# Fitting a minibinder to a mixed helical surface

The site on this target, a nucleotide modification associated domain-containing protein from Bacteroidota, posed a problem of mixed chemistry. Its helices displayed aromatic and aliphatic side chains among asparagines, serines and charged groups, so a binder had to cover nonpolar surface without leaving buried polar atoms short of partners. All structures and binding outcomes described here were computed predictions, and none was measured experimentally.

Target sequence: MKDYGCAWRILRPASLTDQIFIKAQRIRTLQKLETKKVDEDEVSEFIGIVNYSTMALIQLELGAADQPDMSSNEVMAQYNKHALAAKSLMELKNHDYGEAWRDMRVSSLTDLILQKLLRVKQIENNQGKTIVSEGIEANFQDMINYALFALIHLKNQSQP

Starting minibinder, 87 residues: MSDDDDELTEEELKALEKIMKRKGLRFMLHMSYGDFFNPPDGKPPPDPDSPEDIERLSKSDRKKLVKFFLMFLEIMGIDIDEEDEEQ

Predicted structure:
């Protein structure tokens, strides 16, 4: 009898949406603080947004399970499939605009992530009454990419 | 600013060695944090299969990367000690 470690497989997508929202709000709080510790905490939260958004994409595709149901290898395959899809979408969106993200502030990228989360919450609140589930996937993919842009900016700010 | 706070522990070093030996984990590291390693100066992206690319990071950045990636693997339920099983 296998003992899978993927406890998050029981989480409903809305629970992951709420966890990502808390991380984005914490980032805004950190951005108001003027301490040297802020950059380390911001990096942690953006990494969390990338990873929890990818987890949310898995849950959106497969649905919540009654119990953990995936091996380490299956989890890795699912994560990499969704992470690659999000990266590919970003490359398509940025192809004609070059490096437009380089001019965006980390605070602006954070606000875009919050905008996407509010849209996802609206769609989730209507899910039981409509068939509209399209757009949730794209919003999570956009959030992954905006968080990655923010991480690049934060790395550049930490260089001498 | 103590260098001790930024040094990888013995356990973290062993975990990193296991990650770099497994193609699936290296791919996850690259996809999740690949842009974190991409310098803005137009240089080619670091080779995710090379441990030397992670050694180019500052001690602080390398500690952050390893710490957060190990935490993420634990959350995902991925056991770095588990052998790859080819299907």
């Amino acid at each position: 009898m296998k003992d899978y470690g993927c406890a998050w497989r029981i989480l409903r997508p809305a629970s992951l949406t709420d966890q990502i929202f808390i991380k984005a709000q914490r980032i805004r709080t950190l951005q108001k603080l003027e301490t040297k510790k802020v950059d380390e905490d911001e990096v942690s939260e953006f990494i969390g947004i990338v990873n929890y958004s990818t987890m949310a994409l898995i849950q959106l595709e497969l649905g919540a399970a009654d119990q953990p149901d995936m091996s380490s290898n299956e989890v890795m395959a699912q994560y990499n499939k969704h992470a690659l899809a999000a990266k590919s979408l970003m490359e398509l969106k940025n192809h004609d605009y070059g490096e437009a993200w380089r001019d965006m502030r980390v605070s602006s990228l954070t606000d875009l992530i919050l905008q996407k989360l509010l849209r996802v919450k609206q769609i989730e609140n209507n899910q039981g009454k409509t068939i509209v589930s399209e757009g949730i996937e794209a919003n999570f993919q956009d959030m992954i990419n905006y968080a990655l842009f923010a991480l690049i900016h934060l790395k550049n700010q930490s260089q001498p | 600013m103590s260098d001790d706070d930024d040094e990888l522990t013995e356990e973290e070093l062993k975990a990193l060695e296991k990650i770099m030996k497994r193609k699936g984990l290296r791919f996850m590291l690259h996809m999740s944090y690949g842009d974190f390693f991409n310098p803005p100066d137009g240089k080619p992206p670091p080779d995710p299969d090379s441990p030397e690319d992670i050694e180019r990071l500052s001690k602080s950045d390398r500690k952050k990367l390893v710490k957060f990636f190990l935490m993420f693997l634990e959350i995902m339920g991925i056991d770095i000690d588990e052998e790859d099983e080819e299907q």

The binder met the target mainly through its second and fourth helices and the neighbouring loops. Each trial made replacements in the parent, meaning the best design up to that point.

## The two contact helices and their flanks

Trial 1 made p.Gly77Pro/p.Asp79Gly in the loop after binder helix 4, where both original residues formed backbone hydrogen bonds with target Ser72. With these replacements, the predicted association with the target seemed to deteriorate, and the parent was kept. The variant could not be placed reliably. Proline restricts a backbone and glycine frees it, so either could have disturbed the turn beside the serine.

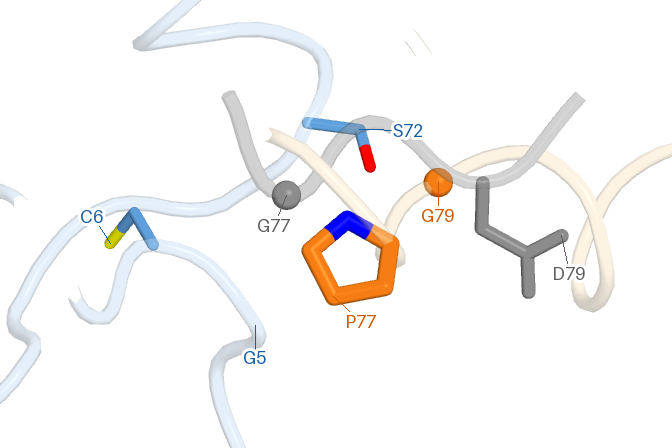
The p.Gly77Pro/p.Asp79Gly variant laid onto the parent's pose near target Gly5, Cys6 and Ser72, with old side chains gray, new ones orange and target residues blue. Dashes in these pictures mark polar contacts in a single prediction; the text counts only contacts that most of the models share.

Trial 2 made p.Met28Leu/p.Phe36Pro in helix 2. Binder Met28 had rested on target Met76 and Tyr79, and binder Phe36 on target Val43, Leu151 and Lys155. The pair likely made a looser binder than the parent, as modelled. No dependable pose emerged. Proline lacks the amide hydrogen that a helix uses, making it the more obvious suspect, although it was not tested alone.

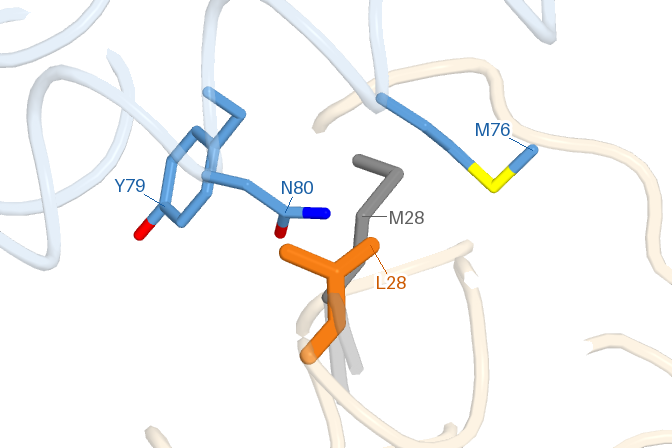
The p.Met28Leu replacement beside target Met76, Tyr79 and Asn80.

Trial 3 made p.Phe68Glu/p.Ile75Phe in helix 4. Binder Phe68 had lain against target Ser44 and Ile47, while binder Ile75 had a backbone hydrogen bond with target Trp8. The variant was expected to surpass the parent in binding by a wide margin, and it became the new parent. Its Glu68 hydrogen-bonded to target Ser44, and its Phe75 packed against target Trp8 and Met55. Elsewhere, binder Gly24 gained a backbone hydrogen bond with target Asn80, while some contacts with target Glu40 and Ser72 lapsed. Both replacements plausibly matched their surroundings better, a carboxylate beside a hydroxyl and a ring on a nonpolar patch, but their shares could not be separated.

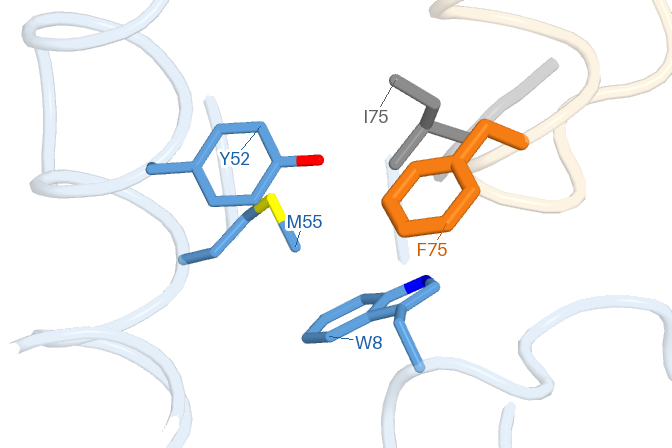
The p.Ile75Phe replacement beside target Trp8, Tyr52 and Met55.

Trial 4 made p.Gly24Tyr/p.Phe27His early in helix 2, where the glycine had its backbone bond with target Asn80 and the phenylalanine covered target Asn80 and Leu84. The modelled interface was plausibly far less stable, and the binder's position became uncertain. Tyrosine may have crowded a close approach, or histidine may have been too polar for the leucine.

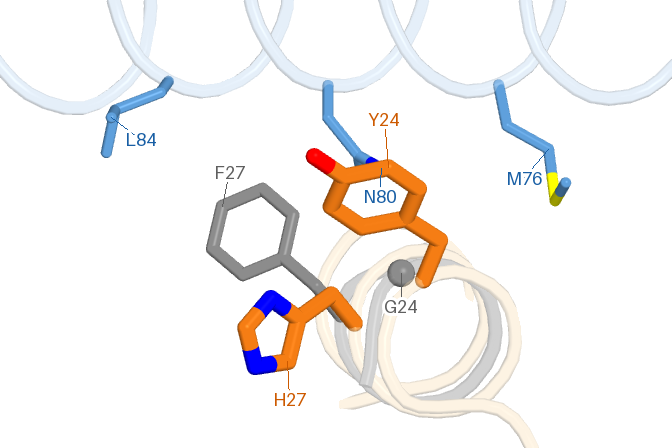
The p.Gly24Tyr/p.Phe27His replacements near target Met76, Asn80 and Leu84.

## The binder's tail and the surface around target Met76 and Tyr79

Trial 5 made p.Glu82Asp/p.Glu86Asn in the acidic tail. Binder Glu82 had only grazed target Ser72 and Asn73, and binder Glu86 had no lasting partner. The predicted association seemed to hold, and the parent was retained. The new residues were as loosely engaged as the old, which suggested that these positions contributed little.

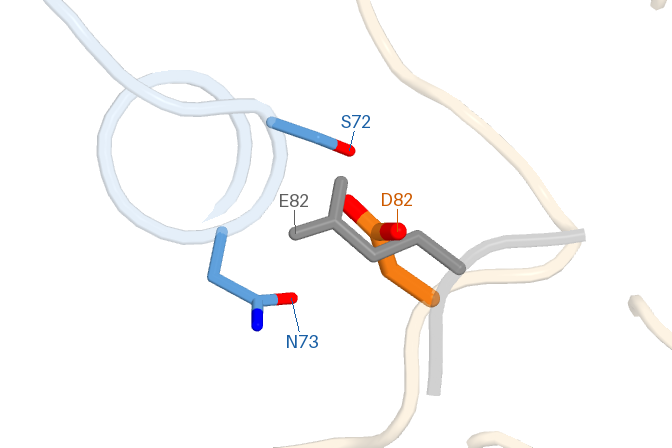
The p.Glu82Asp replacement near target Ser72 and Asn73.

Trial 6 made p.Phe72Ser/p.Gly77His. Binder Phe72, in helix 4, had pressed against target Asn51 and Tyr79, while the loop glycine skimmed target Gly5, Cys6 and Ser72. The pair was predicted to make a much looser binder, and no trustworthy arrangement was found. Serine probably left a gap where the ring had been, though histidine could also have strained the loop.

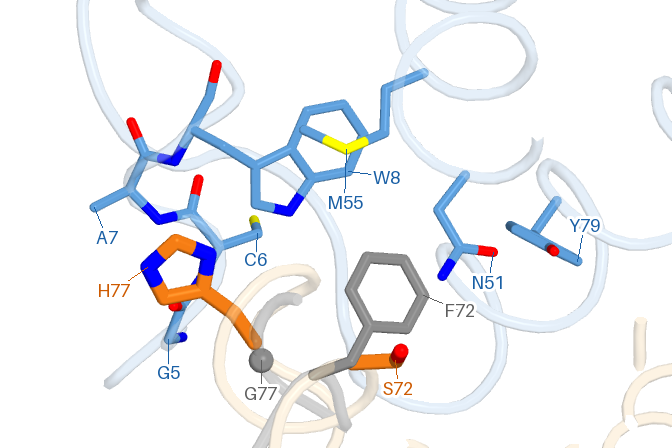
The p.Phe72Ser/p.Gly77His variant laid onto the parent's pose, with target residues including Gly5, Cys6, Asn51 and Tyr79.

Trial 7 made p.Leu25Met/p.Glu85His. Binder Leu25, in helix 2, had leaned on target Met76, and the tail glutamate had brushed target Asn73. The variant was expected to roughly equal the parent in binding and was not carried forward. Both contacts persisted, and binder Glu82 regained a hydrogen bond to target Ser72. One flexible nonpolar side chain apparently served as well as another at position 25.

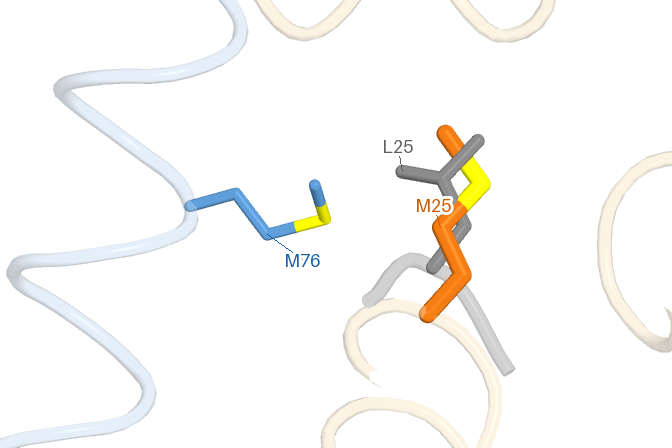
The p.Leu25Met replacement beside target Met76.

Trial 8 made p.Phe72Ala/p.Ile78Trp. The phenylalanine had covered target Asn51 and Tyr79, and the loop isoleucine had nestled against target Val75 and Met76. The computed interface was plausibly much less stable, with no settled pose. Both trials that removed the ring at binder position 72 thus fared badly, although here the bulky tryptophan offered a second explanation.

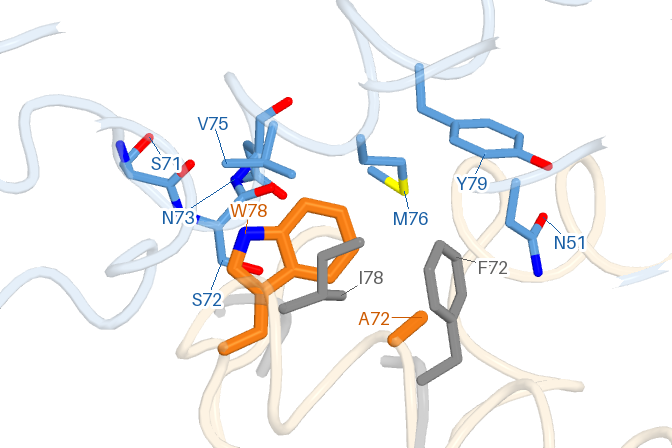
The p.Phe72Ala/p.Ile78Trp variant laid onto the parent's pose, with target residues including Asn51, Val75, Met76 and Tyr79.

Trial 9 made p.Met28Leu/p.Glu68Asp, changing the methionine that lay on target Met76 and Tyr79 and the glutamate bonded to target Ser44. The predicted association seemed to weaken. Binder Leu28 kept the methionine's partners and added target Asn80, whereas binder Asp68 made no persistent contact. Aspartate, one methylene shorter, probably could not reach the serine, though a cost from leucine's branching remained possible.

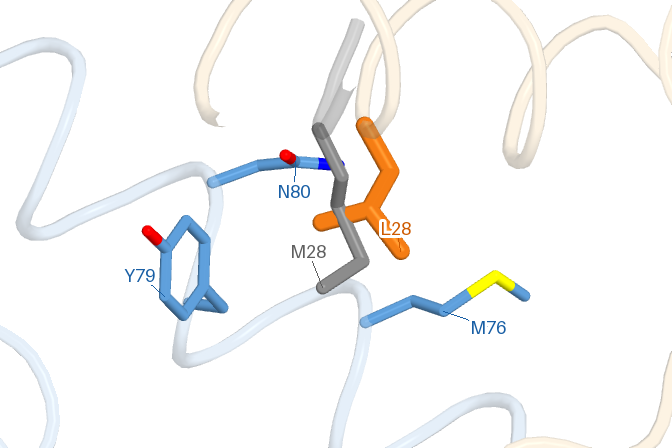
The p.Met28Leu replacement with target Met76, Tyr79 and Asn80.

Trial 10 made p.Pro40Glu/p.Ile78Gln in two binder loops. The proline had lightly touched target Asn156, and the isoleucine had sat on target Val75 and Met76. By prediction, the pair likely made a far looser binder, whose placement was unresolved. An amide would suit that nonpolar patch poorly, and losing proline may also have slackened the other loop.

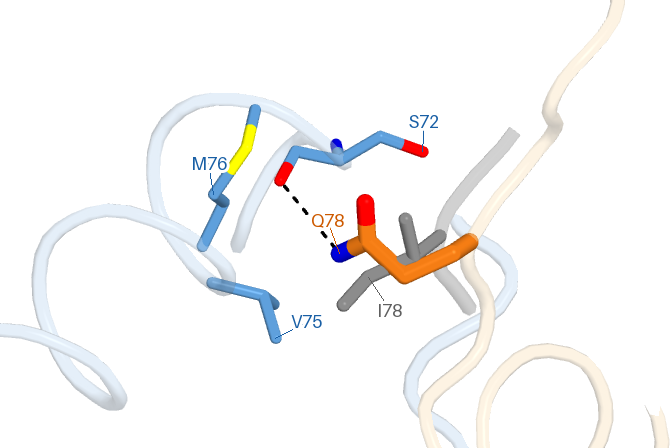
The p.Ile78Gln replacement near target Ser72, Val75 and Met76.

## The ends of helix 2 and the centre of the interface

Trial 11 made p.Arg22Asn/p.Gly24Glu at the entrance to helix 2. The arginine had hydrogen-bonded to target Asn73, and the glycine had its backbone bond with target Asn80. The variant was expected to fall short of the parent in binding. Binder Glu24 preserved the backbone bond, but binder Asn22 found no steady partner. Lost reach at position 22 was a plausible cause, with the new charge at position 24 another.

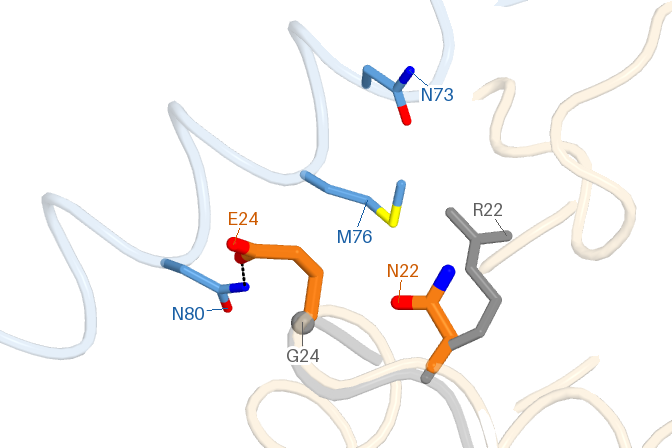
The p.Arg22Asn/p.Gly24Glu replacements near target Asn73, Met76 and Asn80.

Trial 12 made p.Phe36Leu/p.Glu86Asn. In this parent, binder Phe36 lay against target Lys155, and the tail glutamate was unengaged. The modelled interface was plausibly as stable as before, and the parent stayed. Binder Leu36 merely brushed the lysine, so the ring appeared dispensable. This fitted the idea that proline in trial 2 had harmed the backbone.

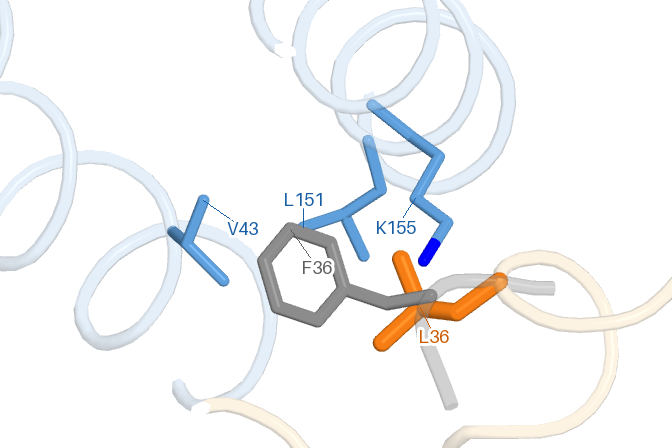
The p.Phe36Leu replacement near target Val43, Leu151 and Lys155.

Trial 13 made p.Asp35Trp/p.Asn38Trp, late in helix 2 and in the following loop. The aspartate had only glancing contact with target Ile152 and Lys155, and the asparagine had none that lasted. The predicted association seemed to improve greatly, and this variant became the parent. Binder Trp35 spread over target Val43, Ile47, Leu151 and Lys155, while binder Trp38 met target Trp101 and Ile152. Hydrogen bonds also appeared between binder Tyr33 and target Asn51 and between the backbone of binder Gly42 and target Arg102, and binder Glu68 settled against target Ile47. The indole rings probably buried nonpolar surface that the small polar residues had left uncovered.

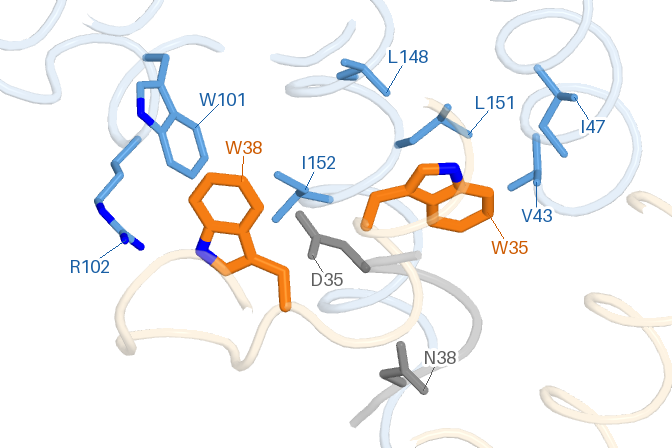
The p.Asp35Trp/p.Asn38Trp replacements among target Val43, Ile47, Trp101, Arg102, Leu148, Leu151 and Ile152.

Trial 14 made p.Gly24Asp/p.Met28Val in helix 2, where the glycine had its backbone bond with target Asn80 and the methionine rested on target Tyr79. The pair was predicted to make a looser binder. Both new residues touched target Met76 and had backbone bonds with target Asn80, and the valine still met target Tyr79. However, binder Ser32 and Tyr33 lost their hydrogen bonds to target Tyr79 and Asn51, and binder Trp35 left target Val43. The helix may have shifted, so that local gains came at a cost farther along.

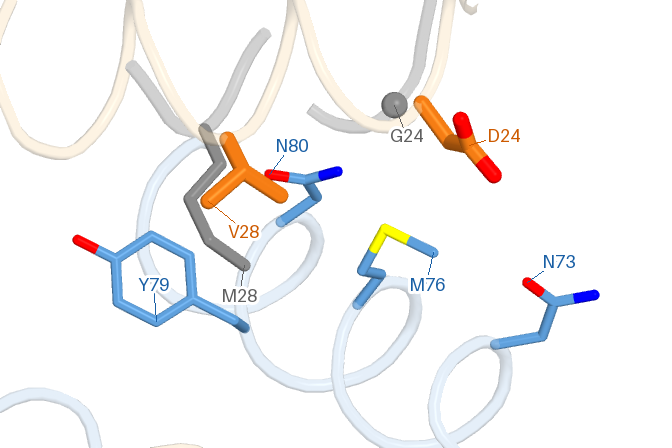
The p.Gly24Asp/p.Met28Val replacements near target Asn73, Met76, Tyr79 and Asn80.

Trial 15 made p.Met28Phe/p.Met76Val. Both binder methionines had touched target Tyr79. Binder Met76, in helix 4, had also reached target Trp8, Met55 and Val75, with a backbone hydrogen bond to that tryptophan. The computed interface was plausibly far less stable, and no reliable pose remained. Short, branched valine may have underfilled the nonpolar cluster, while rigid phenylalanine may have crowded the tyrosine.

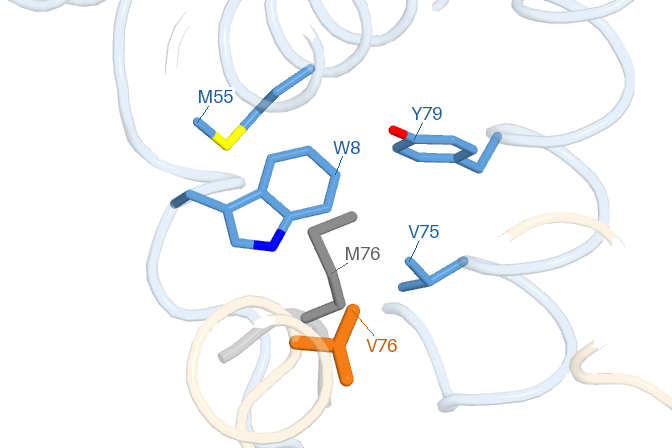
The binder's p.Met76Val replacement among target Trp8, Met55, Val75 and Tyr79.

Trial 16 made p.Arg22Asn/p.Trp35Asp. The arginine had bonded to target Asn73, and the tryptophan had covered target Val43, Ile47, Leu151 and Lys155. The variant was expected to fall far short of the parent in binding. Binder Asn22 only grazed target Met76, binder Asp35 lay against target Leu151 and Ile152, and binder Gly42 lost its bond with target Arg102. Exchanging an indole for a carboxylate on nonpolar surface was probably costly, on top of the missing arginine.

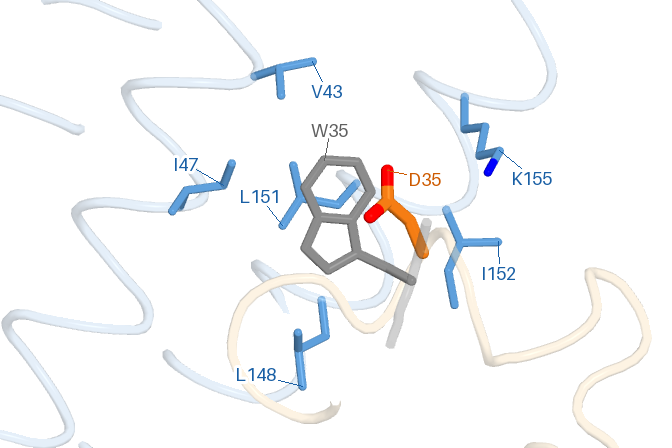
The p.Trp35Asp replacement near target Val43, Ile47, Leu148, Leu151, Ile152 and Lys155.

Trial 17 made p.Gly24Glu/p.Trp35Asp, removing the same tryptophan from its patch along with the glycine beside target Asn80. The predicted association seemed to deteriorate sharply. Binder Glu24 kept the backbone bond, and binder Asp35 touched target Ile152 and formed a salt bridge with target Lys87. The contacts gained in trial 13 by binder Tyr33, Gly42 and Glu68 disappeared. The salt bridge apparently could not make up for lost burial. Since p.Arg22Asn/p.Gly24Glu had cost less in an earlier parent, trials 16 and 17 pointed toward binder Trp35 as important, without isolating it.

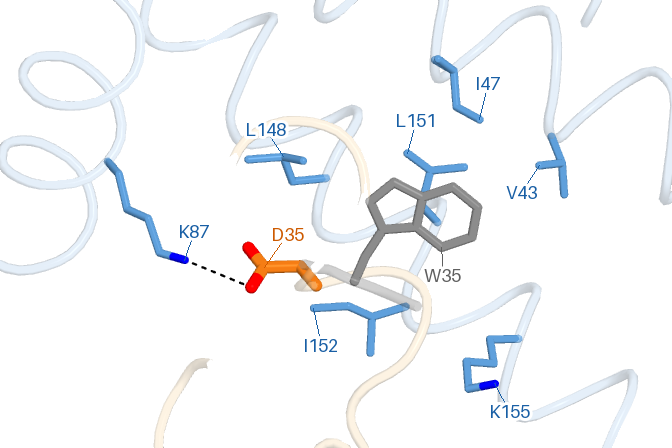
The p.Trp35Asp replacement with target residues including Val43, Ile47, Lys87 and Ile152.

## The whole interface

The best design was the variant from trial 13, carrying p.Asp35Trp/p.Asn38Trp/p.Phe68Glu/p.Ile75Phe. It was predicted to bind far better than the starting design, with a confidently modelled interface.

Final sequence: MSDDDDELTEEELKALEKIMKRKGLRFMLHMSYGWFFWPPDGKPPPDPDSPEDIERLSKSDRKKLVKEFLMFLEFMGIDIDEEDEEQ

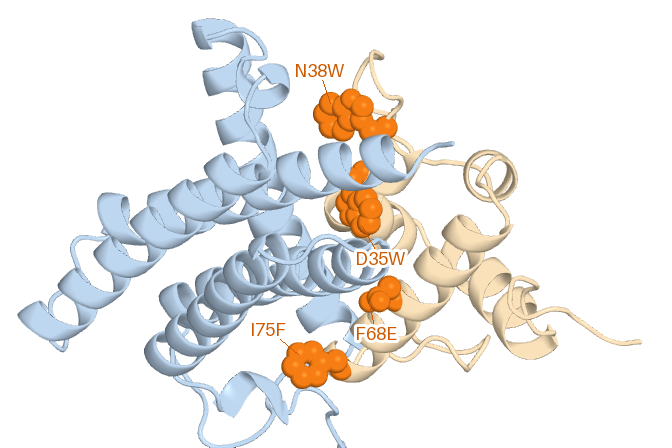
The final complex, with the target pale blue, the binder pale orange and the side chains that differ from the start as orange spheres.

The predictions favored broad aromatic cover of the target's nonpolar patches. Tryptophans at binder positions 35 and 38 together covered target Val43, Ile47, Trp101, Leu151 and Ile152, and binder Phe75 finally lay on target Tyr52 and Met55. Around target Val75, Met76 and Tyr79, the favored designs retained the ring of binder Phe72, the flexible Met28 and Met76, and the aliphatic Ile78. They also had long polar side chains at binder positions 22 and 68, and glycine at 24.

Binder positions 25 and 36 tolerated the nonpolar alternatives tried, and the tail tolerated polar changes. With the caution that every replacement was tested in a pair, the predictions argued against shrinking binder positions 72 or 76, shortening 22 or 68, placing a polar or very bulky residue at 78, introducing proline at 36 or 77, and returning position 35 to aspartate.